# Shaping a minibinder against a Parabacteroides lipocalin-like protein

The target is a lipocalin/cytosolic fatty-acid binding domain-containing protein from Parabacteroides.

Target sequence: MNLKLTIFTYILLMNTSCIQRDIDKTTIKTIDIDKYMGKWFEIARIDHRFEHNLVGVTAQYTKLPNGKIQVINSGYWNDFSGDFKTAKGVAKITNASEPGKLKVSFFLWFYAEYNIMELDSKNYSYALIGSNTSEYLWILSRTPQLPEETIRLLLNKAEQRGYDISIVKRIKQKE

Its site combines an aromatic-rich loop (Phe106, Phe107, Leu108, Trp109, Phe110), a strand (Lys85 to Lys88) and a patch around His48, Arg49, Phe50 and Tyr136.

Starting binder: MEEAAKQLVSNLEVALDQMAAAKGEKMPRKEKRGQKKAMDEIAEEMKDTSAAGEINSLFSEMKAALDNMKDGPDDD

Structure prediction before any mutation:
């Protein structure tokens, strides 16, 4: 039995099931952007290269005089005694008719989509965020913890949009 | 300068993720050249920091990612 061929076949089958999915990236139709500003805690994510060891992840959004939004993402490496890391970027709304779809850059002119797909329209207490592909997904909260019922509701909405929620990780936050 | 170089490394790591997320988007050749030139200028400015090697490695990855992006129309 050729072990390399068996491993390759298994990897190919897994890659077929993990192939980038068509997803519903439609965003919220209205937003009070001033109410969206401030601090957000990351409750859950689909993991990716440069966040995979971060805990206590937060985002701070601040309007700038030029109409853009300052983005400060922060987190701790491995655990809360680890190194504190920050990344500073800029977000913009590129189409006023789609106020829930932004673009964010952390270096020069490299922009990615920031899609506000779900938002607590009453209290602005939680949000479901996507990017360009099914490989990026976040649940954000104004508080470091969200009720489990709310998390399950948001994950169900993400699944209905076509995301693979089996790979979503919960992120530790300070009490 | 050392703290600015550490901050840059963190930003570049996020930017590389963003470039992977933006796979399939187009960028004009003029813009690609401008970004590569800006990277070279920043690398020279940071060459004496403890993070210089990491910055150069991240820039090498970013330049390769730019080369893999589809060319968009040059507006000029």

This 76-residue binder met the site with three helices and was the first running best. All structures and binding effects here are model predictions, not experimental findings.

## Trial 1

Carrying p.Leu12Ile + p.Ile42Leu, the modelled complex appeared about as stable as the running best, which stayed. These residues, in binder helices 1 and 2, touched target Phe107 before and after, suggesting tolerance for similarly sized hydrophobic side chains.

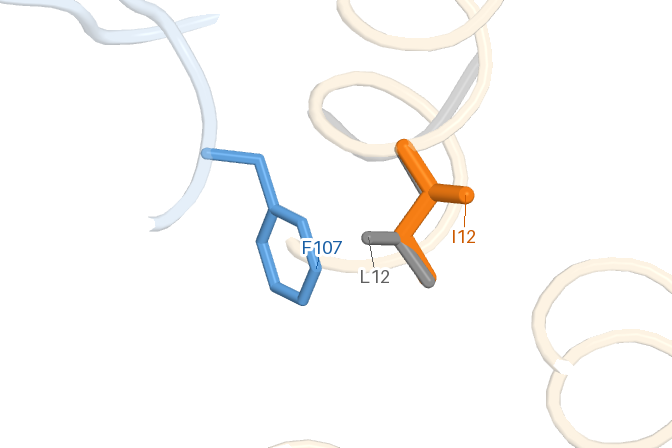
p.Leu12Ile beside target Phe107, with the old side chain gray, the new one orange and target residues blue. Throughout, dashed lines are the polar contacts of just the one model drawn; the text counts only contacts that most of the models share.

## Trial 2

I read p.Glu25Lys + p.Leu66Pro as a predicted loss for binding, and it was dropped. Binder loop residue 25 escaped the like charge of target Glu113 but lost its hydrogen bond to target Asn132. Proline, which disrupts helices, gave up helix 3's contact at position 66 with target Phe110, and the pose shifted.

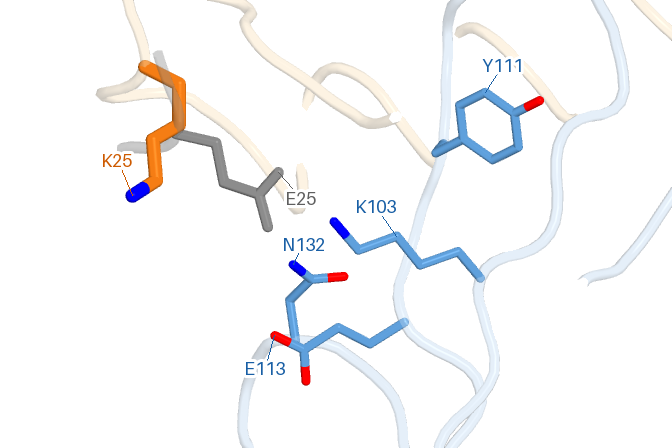
p.Glu25Lys with target Tyr111, Glu113 and Asn132.

## Trial 3

With p.Met27Ile + p.Phe59Thr, affinity was predicted to fall sharply, and the pair was discarded. Binder Met27 (loop) had touched target Phe110, and binder Phe59 (helix 3) target Phe107. The variant could not be placed reliably, perhaps because small, polar threonine poorly replaced an aromatic ring.

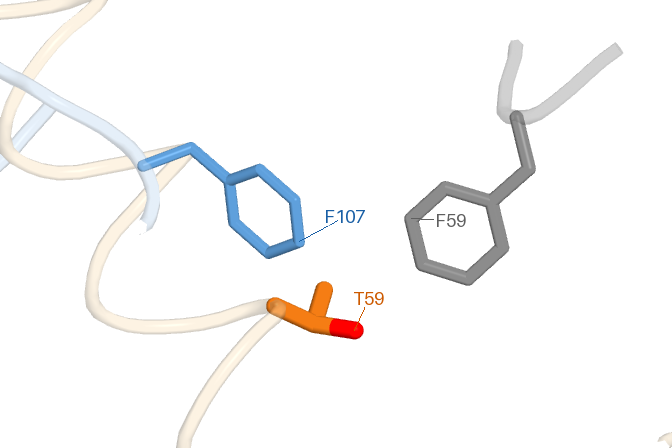
p.Phe59Thr, overlaid on the earlier pose, beside target Phe107.

## Trial 4

The p.Met1Asn + p.Glu13Lys form was predicted to grip the target more tightly and became the running best. Binder residue 1 made no lasting contact either way, and residue 13, in helix 1, still lay against target Phe50. Binder Ser10 gained contact with target Ala87, but the contacts offered little explanation.

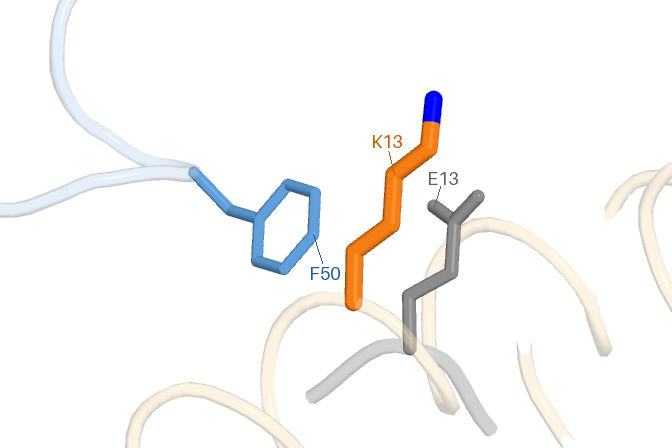
p.Glu13Lys beside target Phe50.

## Trial 5

Carrying p.Met27Leu + p.Met62Phe, the modelled complex appeared more stable, and both mutations were kept. Binder residues 27 and 62 (helix 3) both left target Phe110, which binder Ala22 and Met69 now touched. Phe62 retained contact with target Phe107; ring-against-ring packing may have helped, though neither mutation was tested alone.

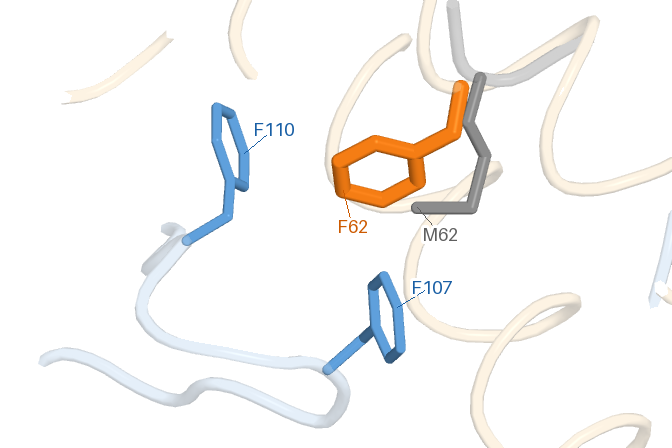
p.Met62Phe with target Phe107 and Phe110.

## Trial 6

As I saw it, p.Gln7Tyr + p.Met19Phe, both in helix 1, was a large predicted loss, and it was dropped. Binder Gln7 had hydrogen-bonded to target Thr86, including its backbone; tyrosine merely rested against target Thr86 and Lys88. Residue 19 still met target Phe110. Losing the amide's bonds plausibly contributed.

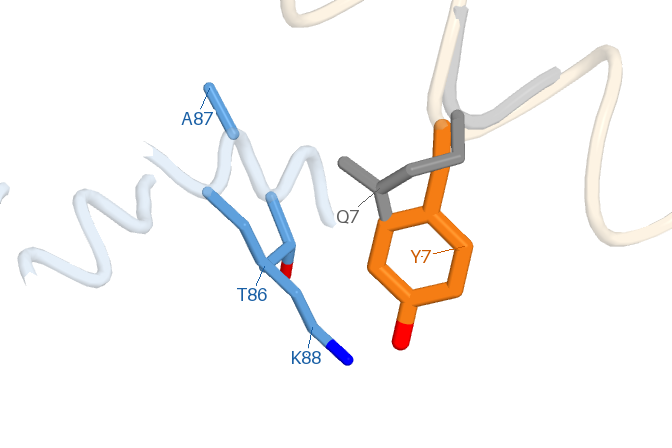
p.Gln7Tyr with target Thr86, Ala87 and Lys88.

## Trial 7

With p.Leu16Phe + p.Ala22Glu in helix 1, predicted affinity fell steeply, so the running best stood. Binder Phe16 added target Arg49 to leucine's contact with Phe50. Glu22 lost alanine's packing against target Phe110 and only grazed Tyr111. A carboxylate probably suited this nonpolar spot poorly.

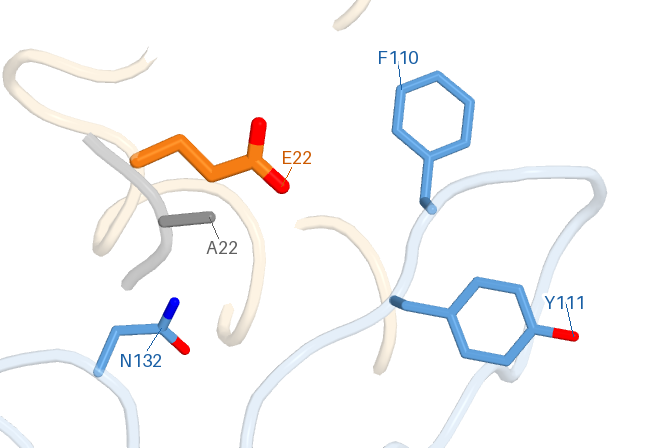
p.Ala22Glu with target Phe110, Tyr111 and Asn132.

## Trial 8

The p.Ile42Tyr + p.Met69Ile form gripped less tightly in the prediction and was set aside. Binder residue 42 still touched target Phe107, but loop residue 69 nearly lost target Phe110. Isoleucine may have lacked methionine's reach, or tyrosine may have been too bulky.

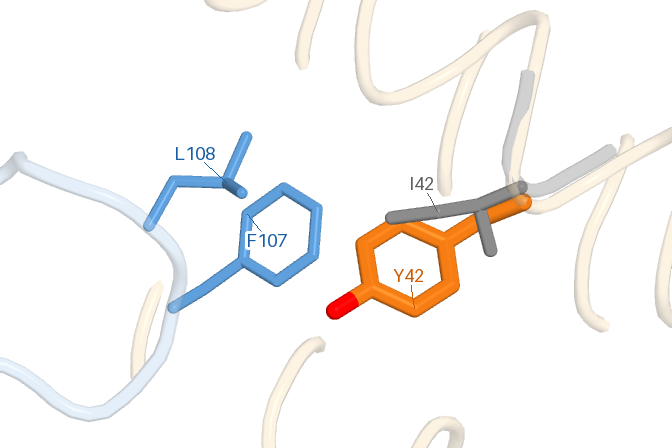
p.Ile42Tyr with target Phe107 and Leu108.

## Trial 9

Carrying p.Val14Phe + p.Phe59Tyr, the modelled complex appeared far less stable, and neither mutation was kept. Binder Val14 (helix 1) had met target Phe106, and binder Phe59 target Phe107. No dependable pose emerged. Crowding at 14 or a buried hydroxyl at 59 could have been responsible.

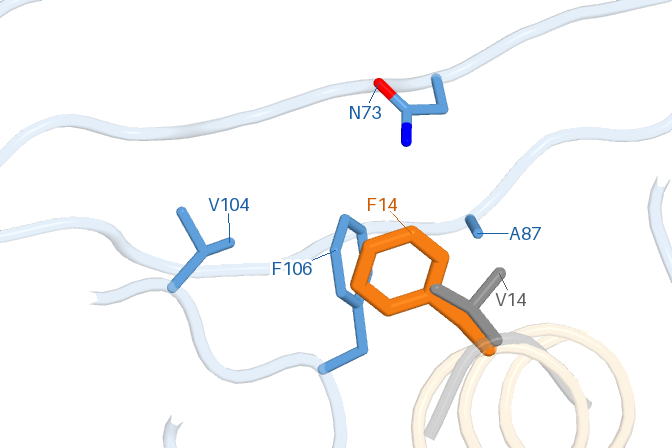
p.Val14Phe, overlaid on the earlier pose, with target Ala87, Val104 and Phe106.

## Trial 10

To my eye, p.Lys13Tyr + p.Val14Ile was a predicted loss, and it went no further. Binder Tyr13 reached target Arg49 as well as Phe50, while Ile14 added target Phe50 and Ala87 to valine's contact with Phe106. Binder Met69, however, left target Phe110. Broader local contact did not guarantee a better design.

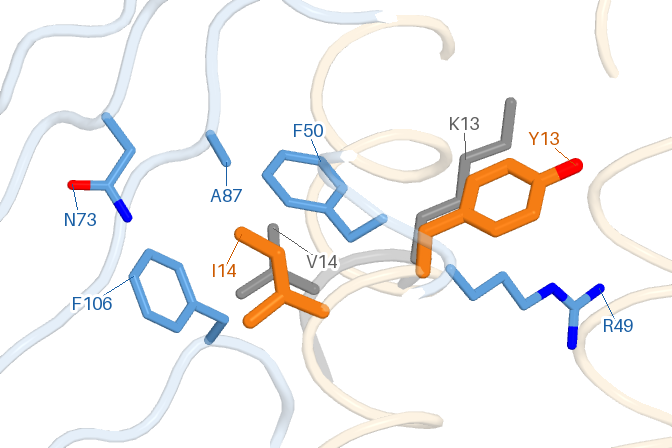
p.Lys13Tyr + p.Val14Ile with target Arg49, Phe50, Ala87 and Phe106.

## Trial 11

With p.Gln35Trp + p.Leu58Trp, affinity was expected to drop sharply, and the pair was rejected. Binder Trp35 (helix 2) added target Phe110 to glutamine's contacts with Leu108 and Trp109. Binder Trp58 (helix 3) pressed on target Arg49 and Phe50, where leucine had only brushed Phe50. These added contacts left the loss unexplained.

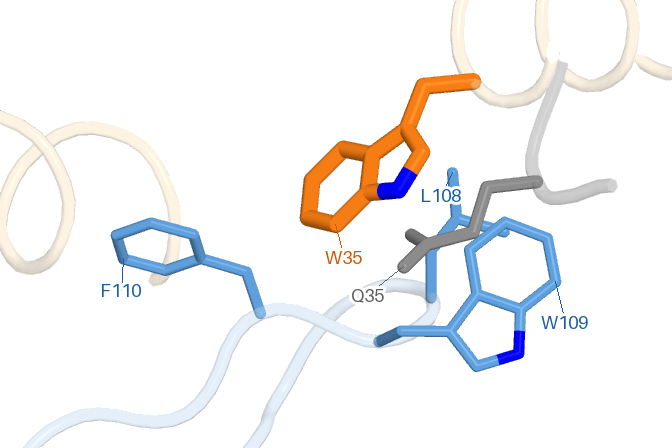
p.Gln35Trp with target Leu108, Trp109 and Phe110.

## Trial 12

The p.Ala15Ile + p.Glu31Leu form had a far weaker predicted grip and was discarded. Binder Ala15 (helix 1) had sat just against target Phe106 and Phe107, perhaps leaving no room for isoleucine. Binder Glu31 (helix 2) had hydrogen-bonded to target Trp109, which leucine's side chain cannot do. The variant's pose was uncertain.

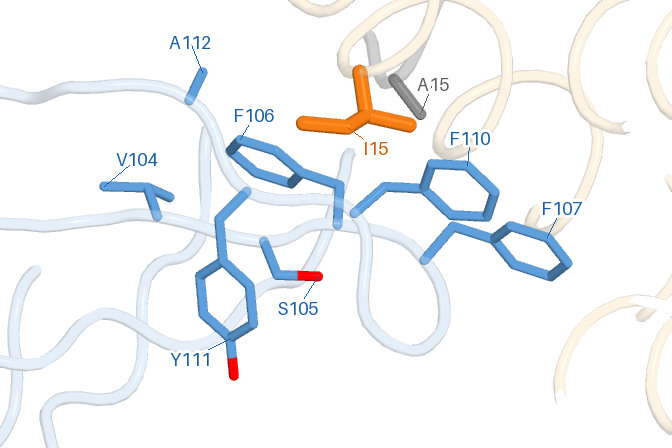
p.Ala15Ile with target Phe106, Phe107 and Phe110.

## Trial 13

Carrying p.Lys13Glu + p.Gln35Phe, the modelled complex appeared more stable and became the running best. The binder's restored Glu13 kept target Phe50 and formed a salt bridge with target Lys85. Binder Phe35 added target Phe110 to Leu108 and Trp109, a plausible match for that hydrophobic loop. Tryptophan had made the same contacts in trial 11, so its size or the accompanying Trp58 may have hurt there.

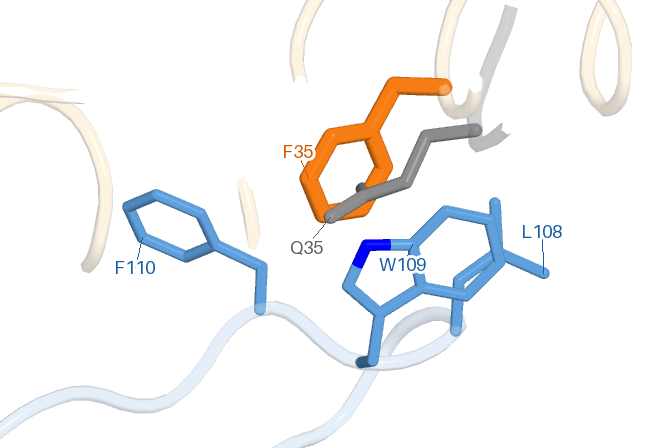
p.Gln35Phe with target Leu108, Trp109 and Phe110.

## Trial 14

I took p.Asp17Ser + p.Glu31Asp to be a predicted loss, and it was dropped. In binder helix 1, Ser17 kept only the backbone hydrogen bond to target Tyr136, losing aspartate's packing on His48 and Phe50 and its bond to the Phe50 backbone. Binder Asp31 lost the bond to target Trp109. Both replacements were probably too short.

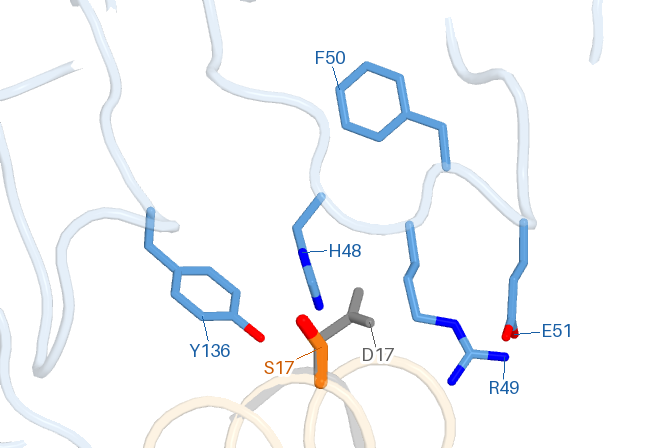
p.Asp17Ser with target His48, Phe50 and Tyr136.

## Trial 15

With p.Ser10Thr + p.Val14Ile in helix 1, predicted affinity fell, and the running best stood. Binder Thr10 touched target Phe50, Thr86 and Ala87 but lacked serine's hydrogen bond to the Thr86 backbone. Ile14 again added target Phe50, and binder Ala21 lost its backbone bond to target Tyr136. Extra bulk may have nudged the helix.

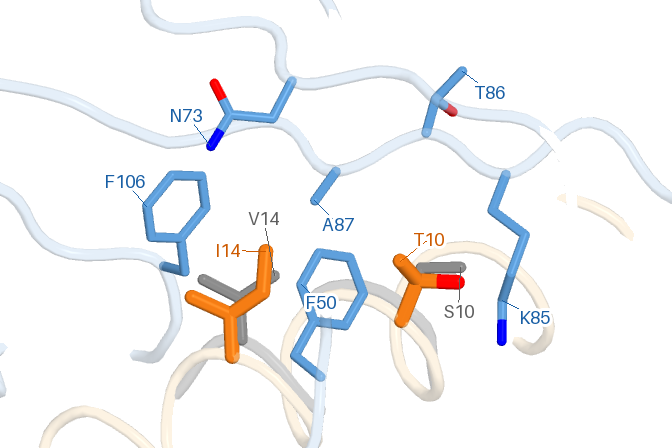
p.Ser10Thr + p.Val14Ile with target Phe50, Thr86, Ala87 and Phe106.

## Trial 16

The p.Val14Ile + p.Leu27Met form was predicted to grip less tightly and was not kept. Binder Met27 regained target Phe110 as binder Ala22 lost it. Ile14 spread onto target Phe50 and Ala87, and Ala21 again lost its bond to target Tyr136. Every Ile14 variant fared worse, suggesting limited room, although that mutation never appeared alone.

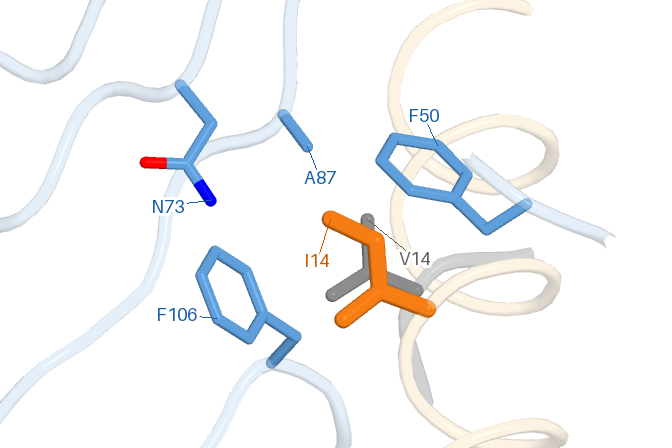
p.Val14Ile with target Phe50, Ala87 and Phe106.

## The best design and what the target favored

The best design came from trial 13. It differed from the start by p.Met1Asn + p.Met27Leu + p.Gln35Phe + p.Met62Phe and was predicted to bind far better, with a confidently modelled interface.

Final binder: NEEAAKQLVSNLEVALDQMAAAKGEKLPRKEKRGFKKAMDEIAEEMKDTSAAGEINSLFSEFKAALDNMKDGPDDD

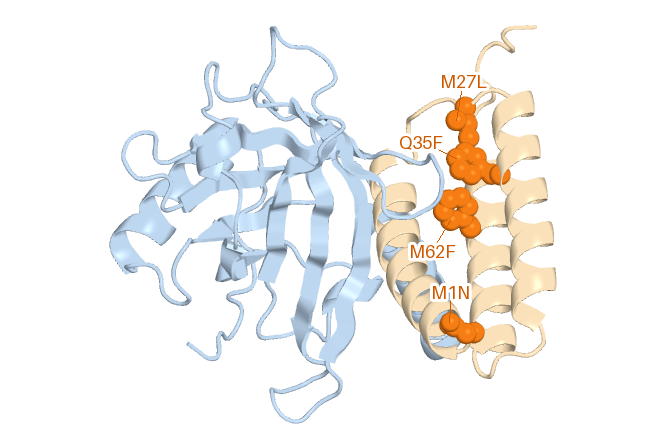
The whole final complex, target pale blue and binder pale orange, with side chains that differ from the start as orange spheres.

The predictions favored a hydrophobic cradle for the target's aromatic loop. Binder Leu8, Leu12, Met39, Ile42, Phe59 and Phe62 surrounded target Phe107, while binder Met19, Ala22, Phe35, Phe62 and Met69 covered target Phe110.

Around that cradle, they favored polar side chains of suitable reach: binder Gln7 and Ser10 for target Thr86, Asn11 for the target's Lys88 backbone, Asp17 for its Phe50 backbone, Gln18 for its Val104 backbone and Glu31 for its Trp109. Binder Glu13 and Glu61 paired with target Lys85 and Arg49, although lysine had also served at 13.

Because mutations came in pairs, the cautions are inferences. The predictions argued against enlarging binder Val14 or Ala15, charging position 22, replacing Phe59, putting proline in helix 3, introducing tryptophans at 35 and 58 together, and trading hydrogen bonds for bulk.